The chemical problem at this site on bacterial benzoylsuccinyl-CoA thiolase is how to cover a set of exposed aromatic and aliphatic side chains, spread over β-strands and neighbouring loops, without stranding the polar groups among them. Burying hydrocarbon generally pays, but an amide or hydroxyl taken out of water needs a new partner. The structures and binding effects described here are all model predictions, and experiments might show something different.

Target sequence: MGGSTVANEQKTRVAAQEGWFVVDEKPRLIGLHDASSGSYFFPKDVSIVRAPGHAEAELKEVELSQTGKLWSYTTNHYQPPEPYVSPDPFVPYTVAAVELTKERMVVLGQLAAGVDPATLEVGQEMELVLGTLYEDDEHEYVVWNWRPTGAEAA

Starting nanobody sequence: QVQLQESGGGLVQAGGSLRLSCAASGRTDSIDAMGWFRQAPGKEREFVTAILWKRGHPNYADSVKGRFTISRDNAKNTAYLQMNSLKPEDTAVYYCAGSIFPFLGIQELYEYWGQGTQVTVSS

In silico complex, binder last:
Amino acid sequence: MGGSTVANEQKTRVAAQEGWFVVDEKPRLIGLHDASSGSYFFPKDVSIVRAPGHAEAELKEVELSQTGKLWSYTTNHYQPPEPYVSPDPFVPYTVAAVELTKERMVVLGQLAAGVDPATLEVGQEMELVLGTLYEDDEHEYVVWNWRPTGAEAA
Amino acid sequence: QVQLQESGGGLVQAGGSLRLSCAASGRTDSIDAMGWFRQAPGKEREFVTAILWKRGHPNYADSVKGRFTISRDNAKNTAYLQMNSLKPEDTAVYYCAGSIFPFLGIQELYEYWGQGTQVTVSS
Repeated sequence: MGGSTVANEQKTRVAAQEGWFVVDEKPRLIGLHDASSGSYFFPKDVSIVRAPGHAEAELKEVELSQTGKLWSYTTNHYQPPEPYVSPDPFVPYTVAAVELTKERMVVLGQLAAGVDPATLEVGQEMELVLGTLYEDDEHEYVVWNWRPTGAEAA
Repeated sequence: QVQLQESGGGLVQAGGSLRLSCAASGRTDSIDAMGWFRQAPGKEREFVTAILWKRGHPNYADSVKGRFTISRDNAKNTAYLQMNSLKPEDTAVYYCAGSIFPFLGIQELYEYWGQGTQVTVSS
């Protein structure tokens, strides 16, 4: 144990919602699969609250596809919390709806930072990435975002 | 299903305070964010504040920061909005909203909505 730990700090990335996705270099959503119907669900806790008498099926946790096709998107211009949390005075946000082809399921998420929504094309391939929701002195709290495949090569 | 029930709205003079409550019932363990949006007559609904349910991290619109405080009581499945230093511009119908996703200010990701409660701030 030396004193060298003080300068070499990249904050530990922590899921803002534990158990719903994997935090690593290839993030993956965790959903449920019903083998009897072949249906997939996300998030994994959705099934129990649906209806009275709804029995827990044999739902198994599965990792979902990391890519999909852009189904639709919406850009909103509400005023974000400011000024002390955001360095930008106002930034529109975009919600991307991405269809996971294998699962035949649409998953919503925020468009990744740095992607210009004007460049989006419905049907283009999108990949799952992590984005920062907020951070404190010790941790970076992340959630999933969507971005076009290959956008990181900027 | 999740049902949200607001309480605490009313008429108050400028500079006064009001406390809203939003009780969630049903399958509440699927809620990951809870918050408040408001809509004044003739205006679009706007974000006021939200809190991550498990982490307790709040987020505020600039127009209310320093005056409003969101909190939650996980044992009671209830979010609270303490509104201080109220201004006539705060007059609106306030909607409690819940999301199964951990995104705070994104209205389209809020799946559950209350009926709304009127807050009127007189000058």

Numbering is sequential along each chain, with no antibody scheme applied. At the start, the binder's CDR3 lays Ile100, Phe101, Pro102 and Phe103 across a patch that includes target Pro43, Val143 and Trp144, while its Ile106 and Leu109 reach target Tyr93, Gln110 and Leu108. CDR2 sits around target Tyr134, and CDR1 touches target Gln17 and Val49. All mutations are in the binder.

## Trial 1: Leu109Pro

Carrying Leu109Pro, the binder is predicted to attach less firmly. Leu109 in CDR3 rests against target Leu108, whereas the proline variant cannot be placed reliably. Proline has less reach and restricts the backbone, either of which could spoil that contact. The starting sequence remains the working design.

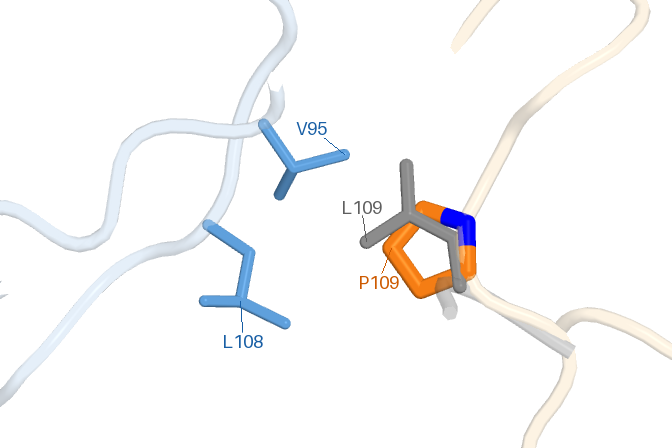
Leu109Pro laid onto the earlier pose beside target Val95 and Leu108, with the old side chain gray, the new one orange and target residues blue. Dashes in these pictures mark polar contacts in a single prediction; the discussion ignores those that don't recur across predictions.

## Trial 2: Gly105Arg

With Gly105Arg, the binder is expected to bind more tightly. This CDR3 glycine has no consistent partner, but arginine lies against target Tyr93 and hydrogen-bonds to it. The binder also shifts, so that its Ile100 backbone bonds to target Gln17 and its Phe103 meets target Gln110. The benefit may therefore be spread along the loop. Arg105 joins the working design.

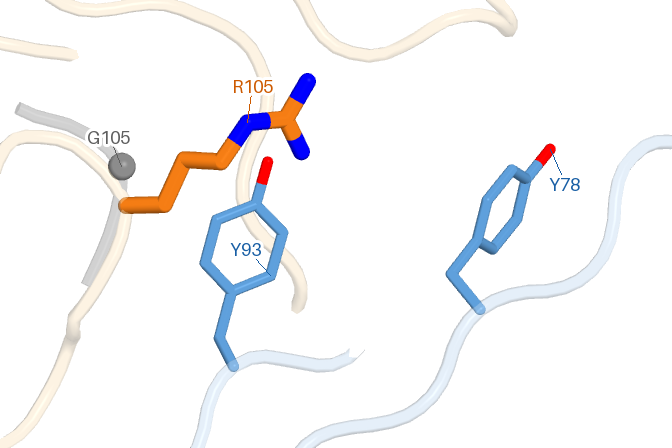
Gly105Arg with target Tyr78 and Tyr93.

## Trial 3: Arg55Phe and Phe103Tyr

Relative to the working design, Arg55Phe with Phe103Tyr is predicted to strongly disfavor complex formation. In CDR2, Arg55 bonds to the backbone of target Ala15 and leans on target Tyr141; in CDR3, Phe103 nestles among target Gly109, Gln110, Val143 and Trp144. The variant has no dependable pose. Losing a hydrogen-bond donor or burying a hydroxyl could each be costly, but their effects cannot be separated. Neither mutation is kept.

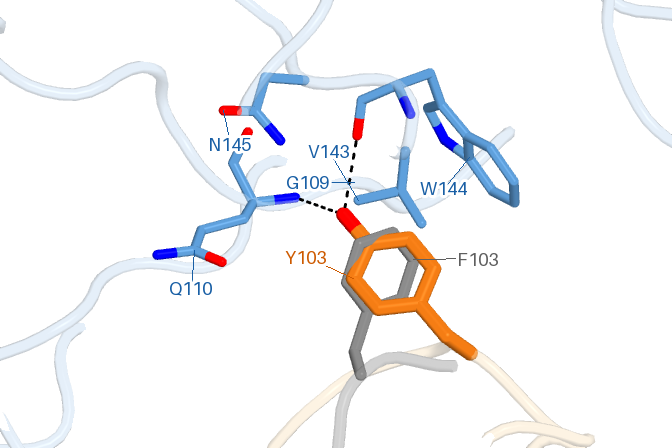
Phe103Tyr among target Gly109, Gln110, Val143, Trp144 and Asn145.

## Trial 4: Pro102Val

Carrying Pro102Val, the modelled binder attaches about as firmly as before. Both side chains touch target Gln17 and Val143 from CDR3, but valine exchanges target Trp144 for Leu133. The binder shifts, and its Asp32 loses contact with target Gln17. This looks like an even trade, and the working design keeps proline.

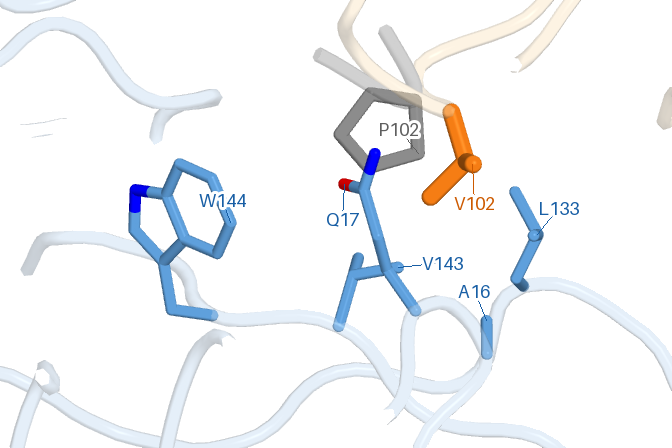
Pro102Val with target Gln17, Leu133, Val143 and Trp144.

## Trial 5: Arg105Met

With Arg105Met, binding is expected to be less tight. Methionine offers a long, flexible chain but cannot reproduce arginine's hydrogen bond to target Tyr93. That suggests the polar tip matters in this design, although the variant's placement is too uncertain to confirm it. Arg105 stays.

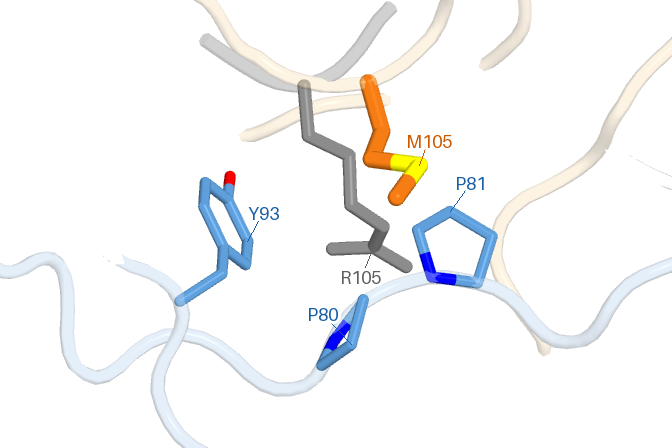
Arg105Met near target Pro80, Pro81 and Tyr93.

## Trial 6: Leu52Ser

In the prediction, Leu52Ser seems to leave complex formation essentially unaffected. Leu52 in CDR2 covers target Leu133 and Tyr134; serine keeps only the tyrosine but adds a hydrogen bond to it. Binder Leu104 also reaches that ring, while binder Ile100 and Phe103 lose target Pro43 and Gly109, respectively. Gains and losses apparently cancel, and leucine is retained.

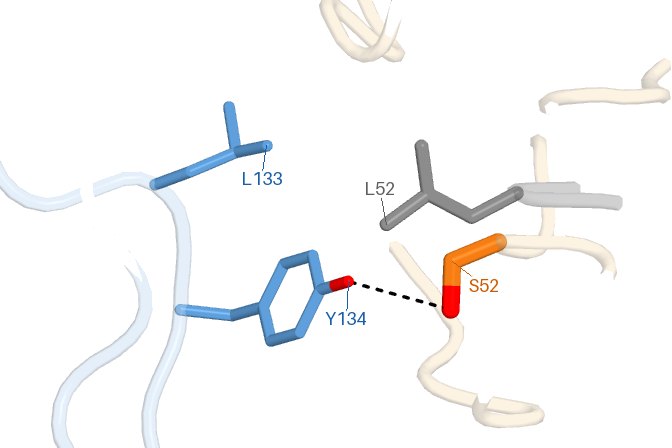
Leu52Ser beside target Leu133 and Tyr134.

## Trial 7: Arg55Gln

Carrying Arg55Gln, the binder is predicted to attach with roughly equal firmness. Glutamine gives up the contact with target Tyr141 and bonds to the target backbone at Ala16 instead of Ala15. A neutral hydrogen-bonding group thus seems to serve as well as a charged one. The working design keeps arginine.

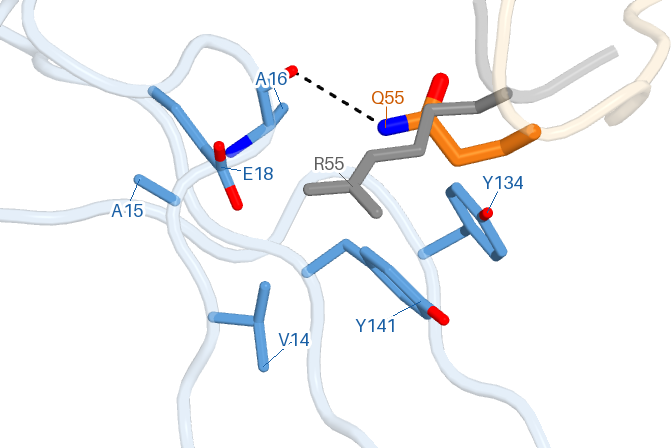
Arg55Gln with target Ala15, Ala16, Glu18 and Tyr141.

## Trial 8: Leu109Phe

With Leu109Phe, tighter binding is expected. Where leucine reaches only target Leu108, the ring spans target Val95, Leu108 and Gly109, plausibly because a broad, flat side chain covers these strands better. As the pose adjusts, binder Glu108 bonds to target Tyr93 and framework Lys43 meets target Pro81. Binder Phe103 leaves target Gly109, and binder Arg105 no longer lies against target Tyr93. Phe109 is carried forward.

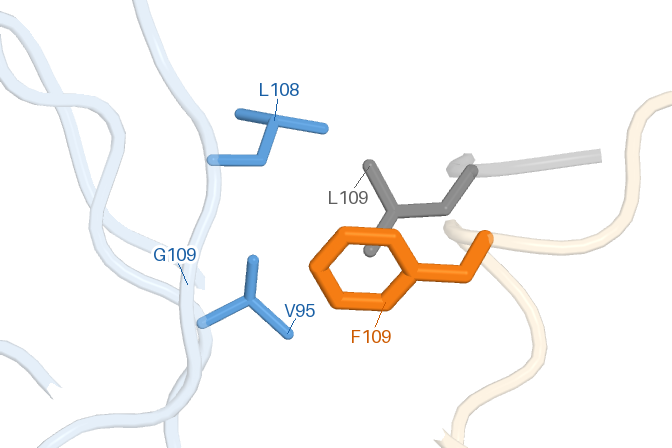
Leu109Phe with target Val95, Leu108 and Gly109.

## Trial 9: Ser30Ile

Relative to the working design, Ser30Ile leaves predicted complex formation about the same. Ser30 in CDR1 only grazes target Asp45 and Ser47, and isoleucine finds no lasting partner, so its extra hydrocarbon probably buries little target surface. Binder Lys43 and Pro102 lose target Pro81 and Trp144, respectively, at no evident cost. The mutation is not adopted.

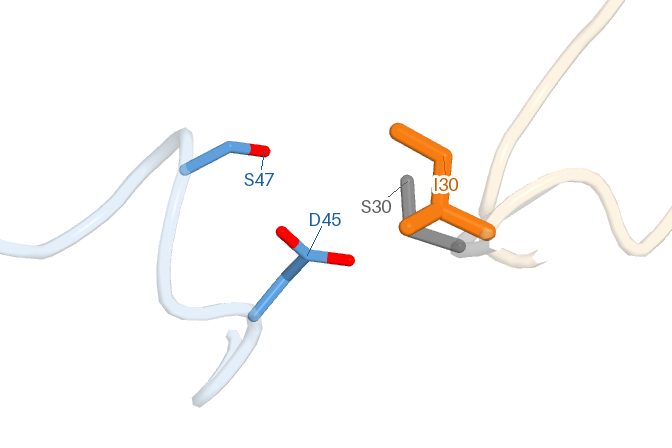
Ser30Ile near target Asp45 and Ser47.

## Trial 10: Asp32Gly and Ile106Leu

Carrying Asp32Gly and Ile106Leu, the binder is computed to attach less firmly. Leu106 keeps isoleucine's contacts with target Tyr93 and Gln110 and adds Val95, but glycine removes the CDR1 hydrogen bond to target Gln17. The binder's Ile100 backbone loses its bond to that glutamine too, and its Pro102 trades target Val143 for Trp20. Leaving Gln17 without these partners may outweigh the new packing, though neither mutation is tested alone. Both are dropped.

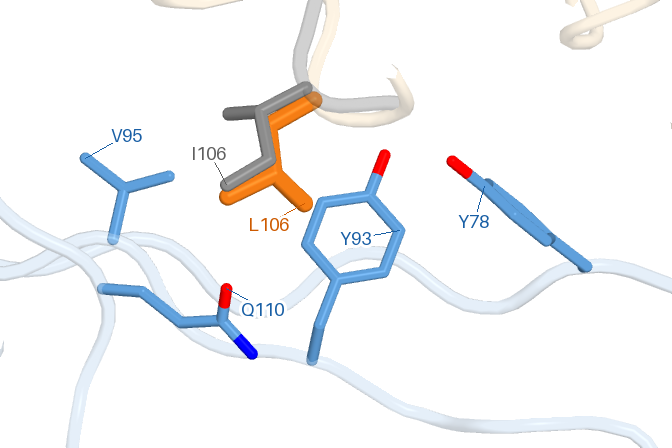
Ile106Leu among target Tyr78, Tyr93, Val95 and Gln110.

## Trial 11: Pro102Val

With Pro102Val, now alongside Phe109, the binder is expected to bind more tightly. Valine again swaps target Trp144 for Leu133 while holding target Gln17 and Val143. This time the pose holds and binder Asp32 keeps its partner; only the contact of binder Lys43 with target Pro81 goes. The arrangement reached with Phe109 may accommodate valine better than the one in trial 4. Val102 enters the working design.

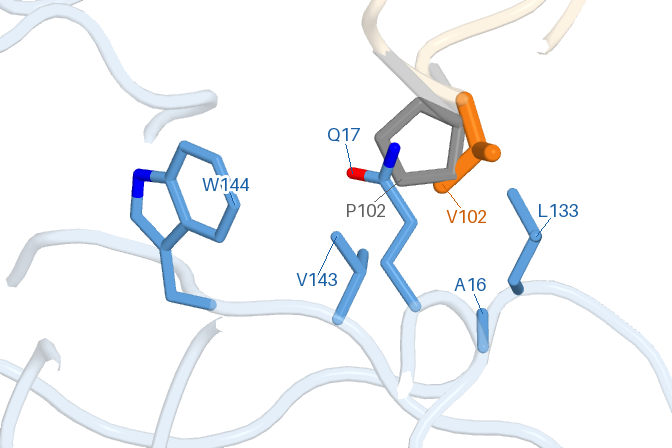
Pro102Val beside target Ala16, Gln17, Leu133, Val143 and Trp144.

## Trial 12: His57Phe

His57Phe is predicted to disfavor complex formation sharply. Either ring sits against target Tyr134 from CDR2, and the only contact lost is between binder Leu52 and target Leu133. That hardly explains so large an effect, although histidine's smaller size or polarity may help organize the loop. His57 stays.

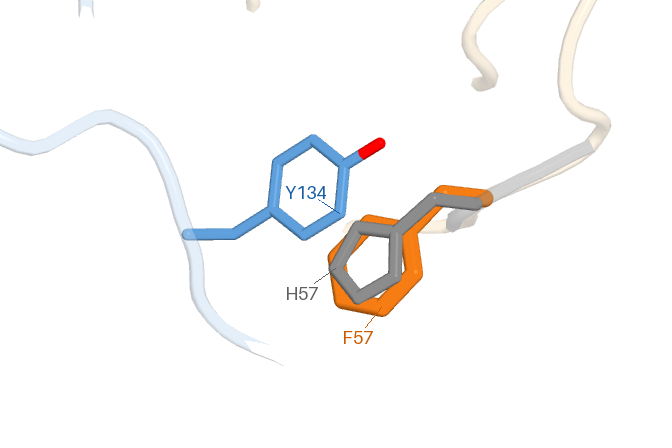
His57Phe beside target Tyr134.

## Trial 13: Tyr112Val

Carrying Tyr112Val, the binder is predicted to attach far less firmly. Tyr112 has no persistent target contact, and the variant cannot be positioned with confidence, so contacts offer no explanation. Near the base of CDR3, the ring may support the loop's binding conformation. Tyrosine is retained.

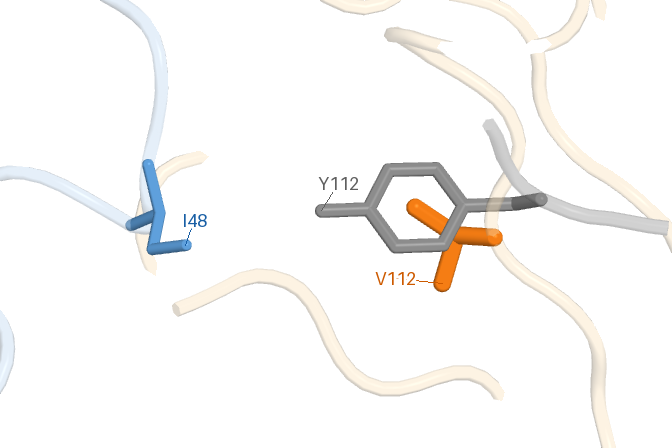
Tyr112Val with target Ile48.

## Trial 14: Ser30Ile and Phe101Tyr

With Ser30Ile and Phe101Tyr together, binding is expected to tighten. Ile30 again stays clear of any steady contact, and Tyr101 occupies phenylalanine's place against target Trp20, Pro43 and Trp144. Since Ser30Ile alone is neutral in an earlier background, tyrosine is the likelier contributor, but it is not isolated and its hydroxyl shows no new bond to the target. Both mutations are carried forward.

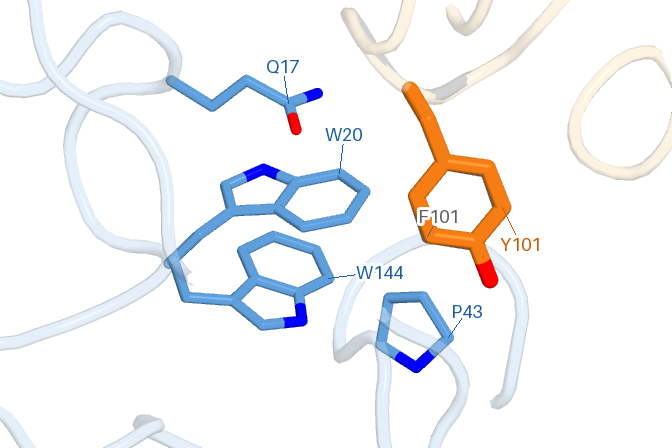
Phe101Tyr among target Gln17, Trp20, Pro43 and Trp144.

## Trial 15: Glu108Leu

Relative to the working design, Glu108Leu strongly disfavors the modelled complex. By now Glu108 in CDR3 hydrogen-bonds to target Asn76. Leucine's side chain cannot do so, and no reliable pose emerges for the variant. Hydrocarbon seems a poor substitute at this polar spot, and glutamate stays.

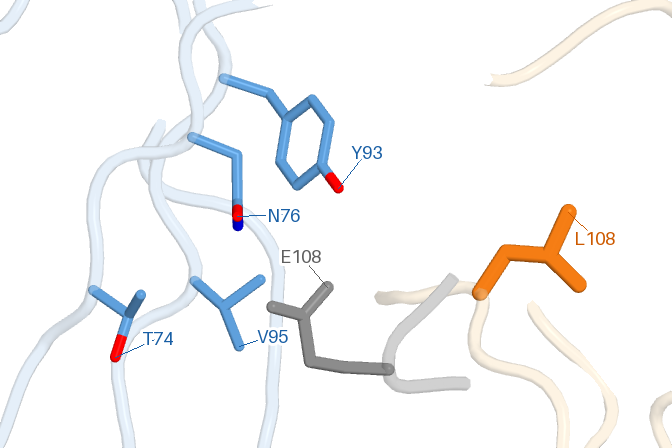
Glu108Leu laid onto the earlier pose, with target Thr74, Asn76, Tyr93 and Val95.

## Trial 16: Glu108His

Carrying Glu108His, the binder is predicted to hold the target much less firmly. Its placement is again uncertain. Histidine can form hydrogen bonds, so polarity alone appears insufficient; taken with leucine, this suggests that glutamate's charge or its reach toward target Asn76 matters. The working design is unchanged.

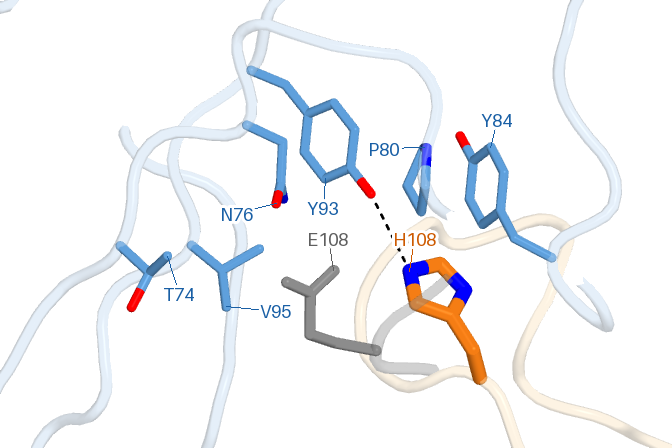
Glu108His near target Thr74, Asn76, Tyr93 and Val95.

## Trial 17: Leu52Arg

With Leu52Arg, the binder is expected to bind far less tightly. Arginine abandons target Leu133 and Tyr134 to bond with the backbone of target Ala16. The binder shifts, breaking the bond from its Asp32 to target Gln17 and separating its Val102 from target Val143. Because serine is tolerated in trial 6, bulk or charge is a likelier cause than polarity itself. Leucine stays.

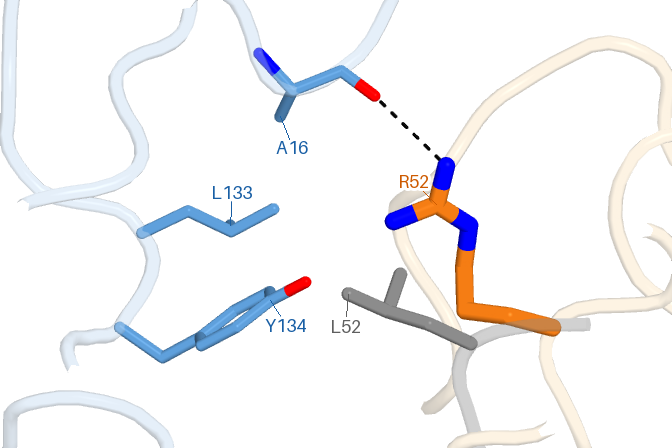
Leu52Arg with target Ala16, Leu133 and Tyr134.

The best design overall comes from trial 14 and carries Ser30Ile, Phe101Tyr, Pro102Val, Gly105Arg and Leu109Phe. It is predicted to bind far better than the starting nanobody, with moderate confidence in the modelled interface.

Final sequence: QVQLQESGGGLVQAGGSLRLSCAASGRTDIIDAMGWFRQAPGKEREFVTAILWKRGHPNYADSVKGRFTISRDNAKNTAYLQMNSLKPEDTAVYYCAGSIYVFLRIQEFYEYWGQGTQVTVSS

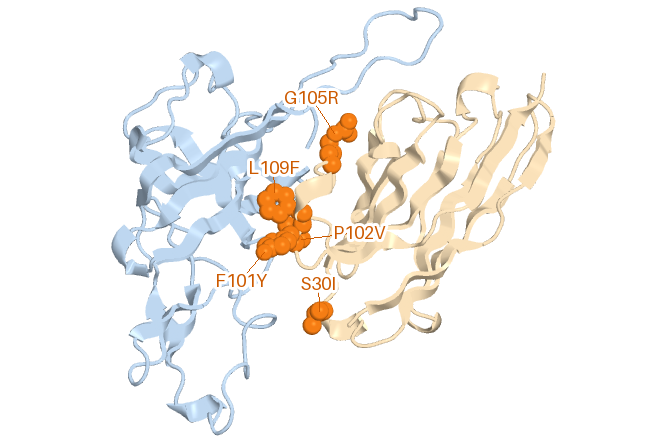
The final complex, with the target pale blue, the binder pale orange and side chains that differ from the start as orange spheres.

The predictions favor a binder whose CDR3 does most of the covering. They want aromatic rings at 101, against target Trp20, Pro43 and Trp144; at 103, against target Gln110, Val143 and Trp144; and at 109, over target Val95, Leu108 and Gly109. Branched aliphatic side chains at binder positions 100, 102 and 106 fill in between, with Val102 helping only once Phe109 is present.

Around this core, the favored designs give polar groups a partner: binder Asp32 and the Ile100 backbone for target Gln17, and binder Glu108 for target Asn76. Arginine is preferred to glycine or methionine at 105, although its direct contacts do not persist in the final model. In CDR2, Leu52 and His57 cover target Tyr134, while serine at 52 and glutamine at 55 are tolerated.

The predictions argue against proline at 109, arginine at 52, phenylalanine at 57, leucine or histidine at 108, and the pairs Arg55Phe with Phe103Tyr and Asp32Gly with Ile106Leu. They also favor keeping binder Tyr112, even though it has no steady hold on the target.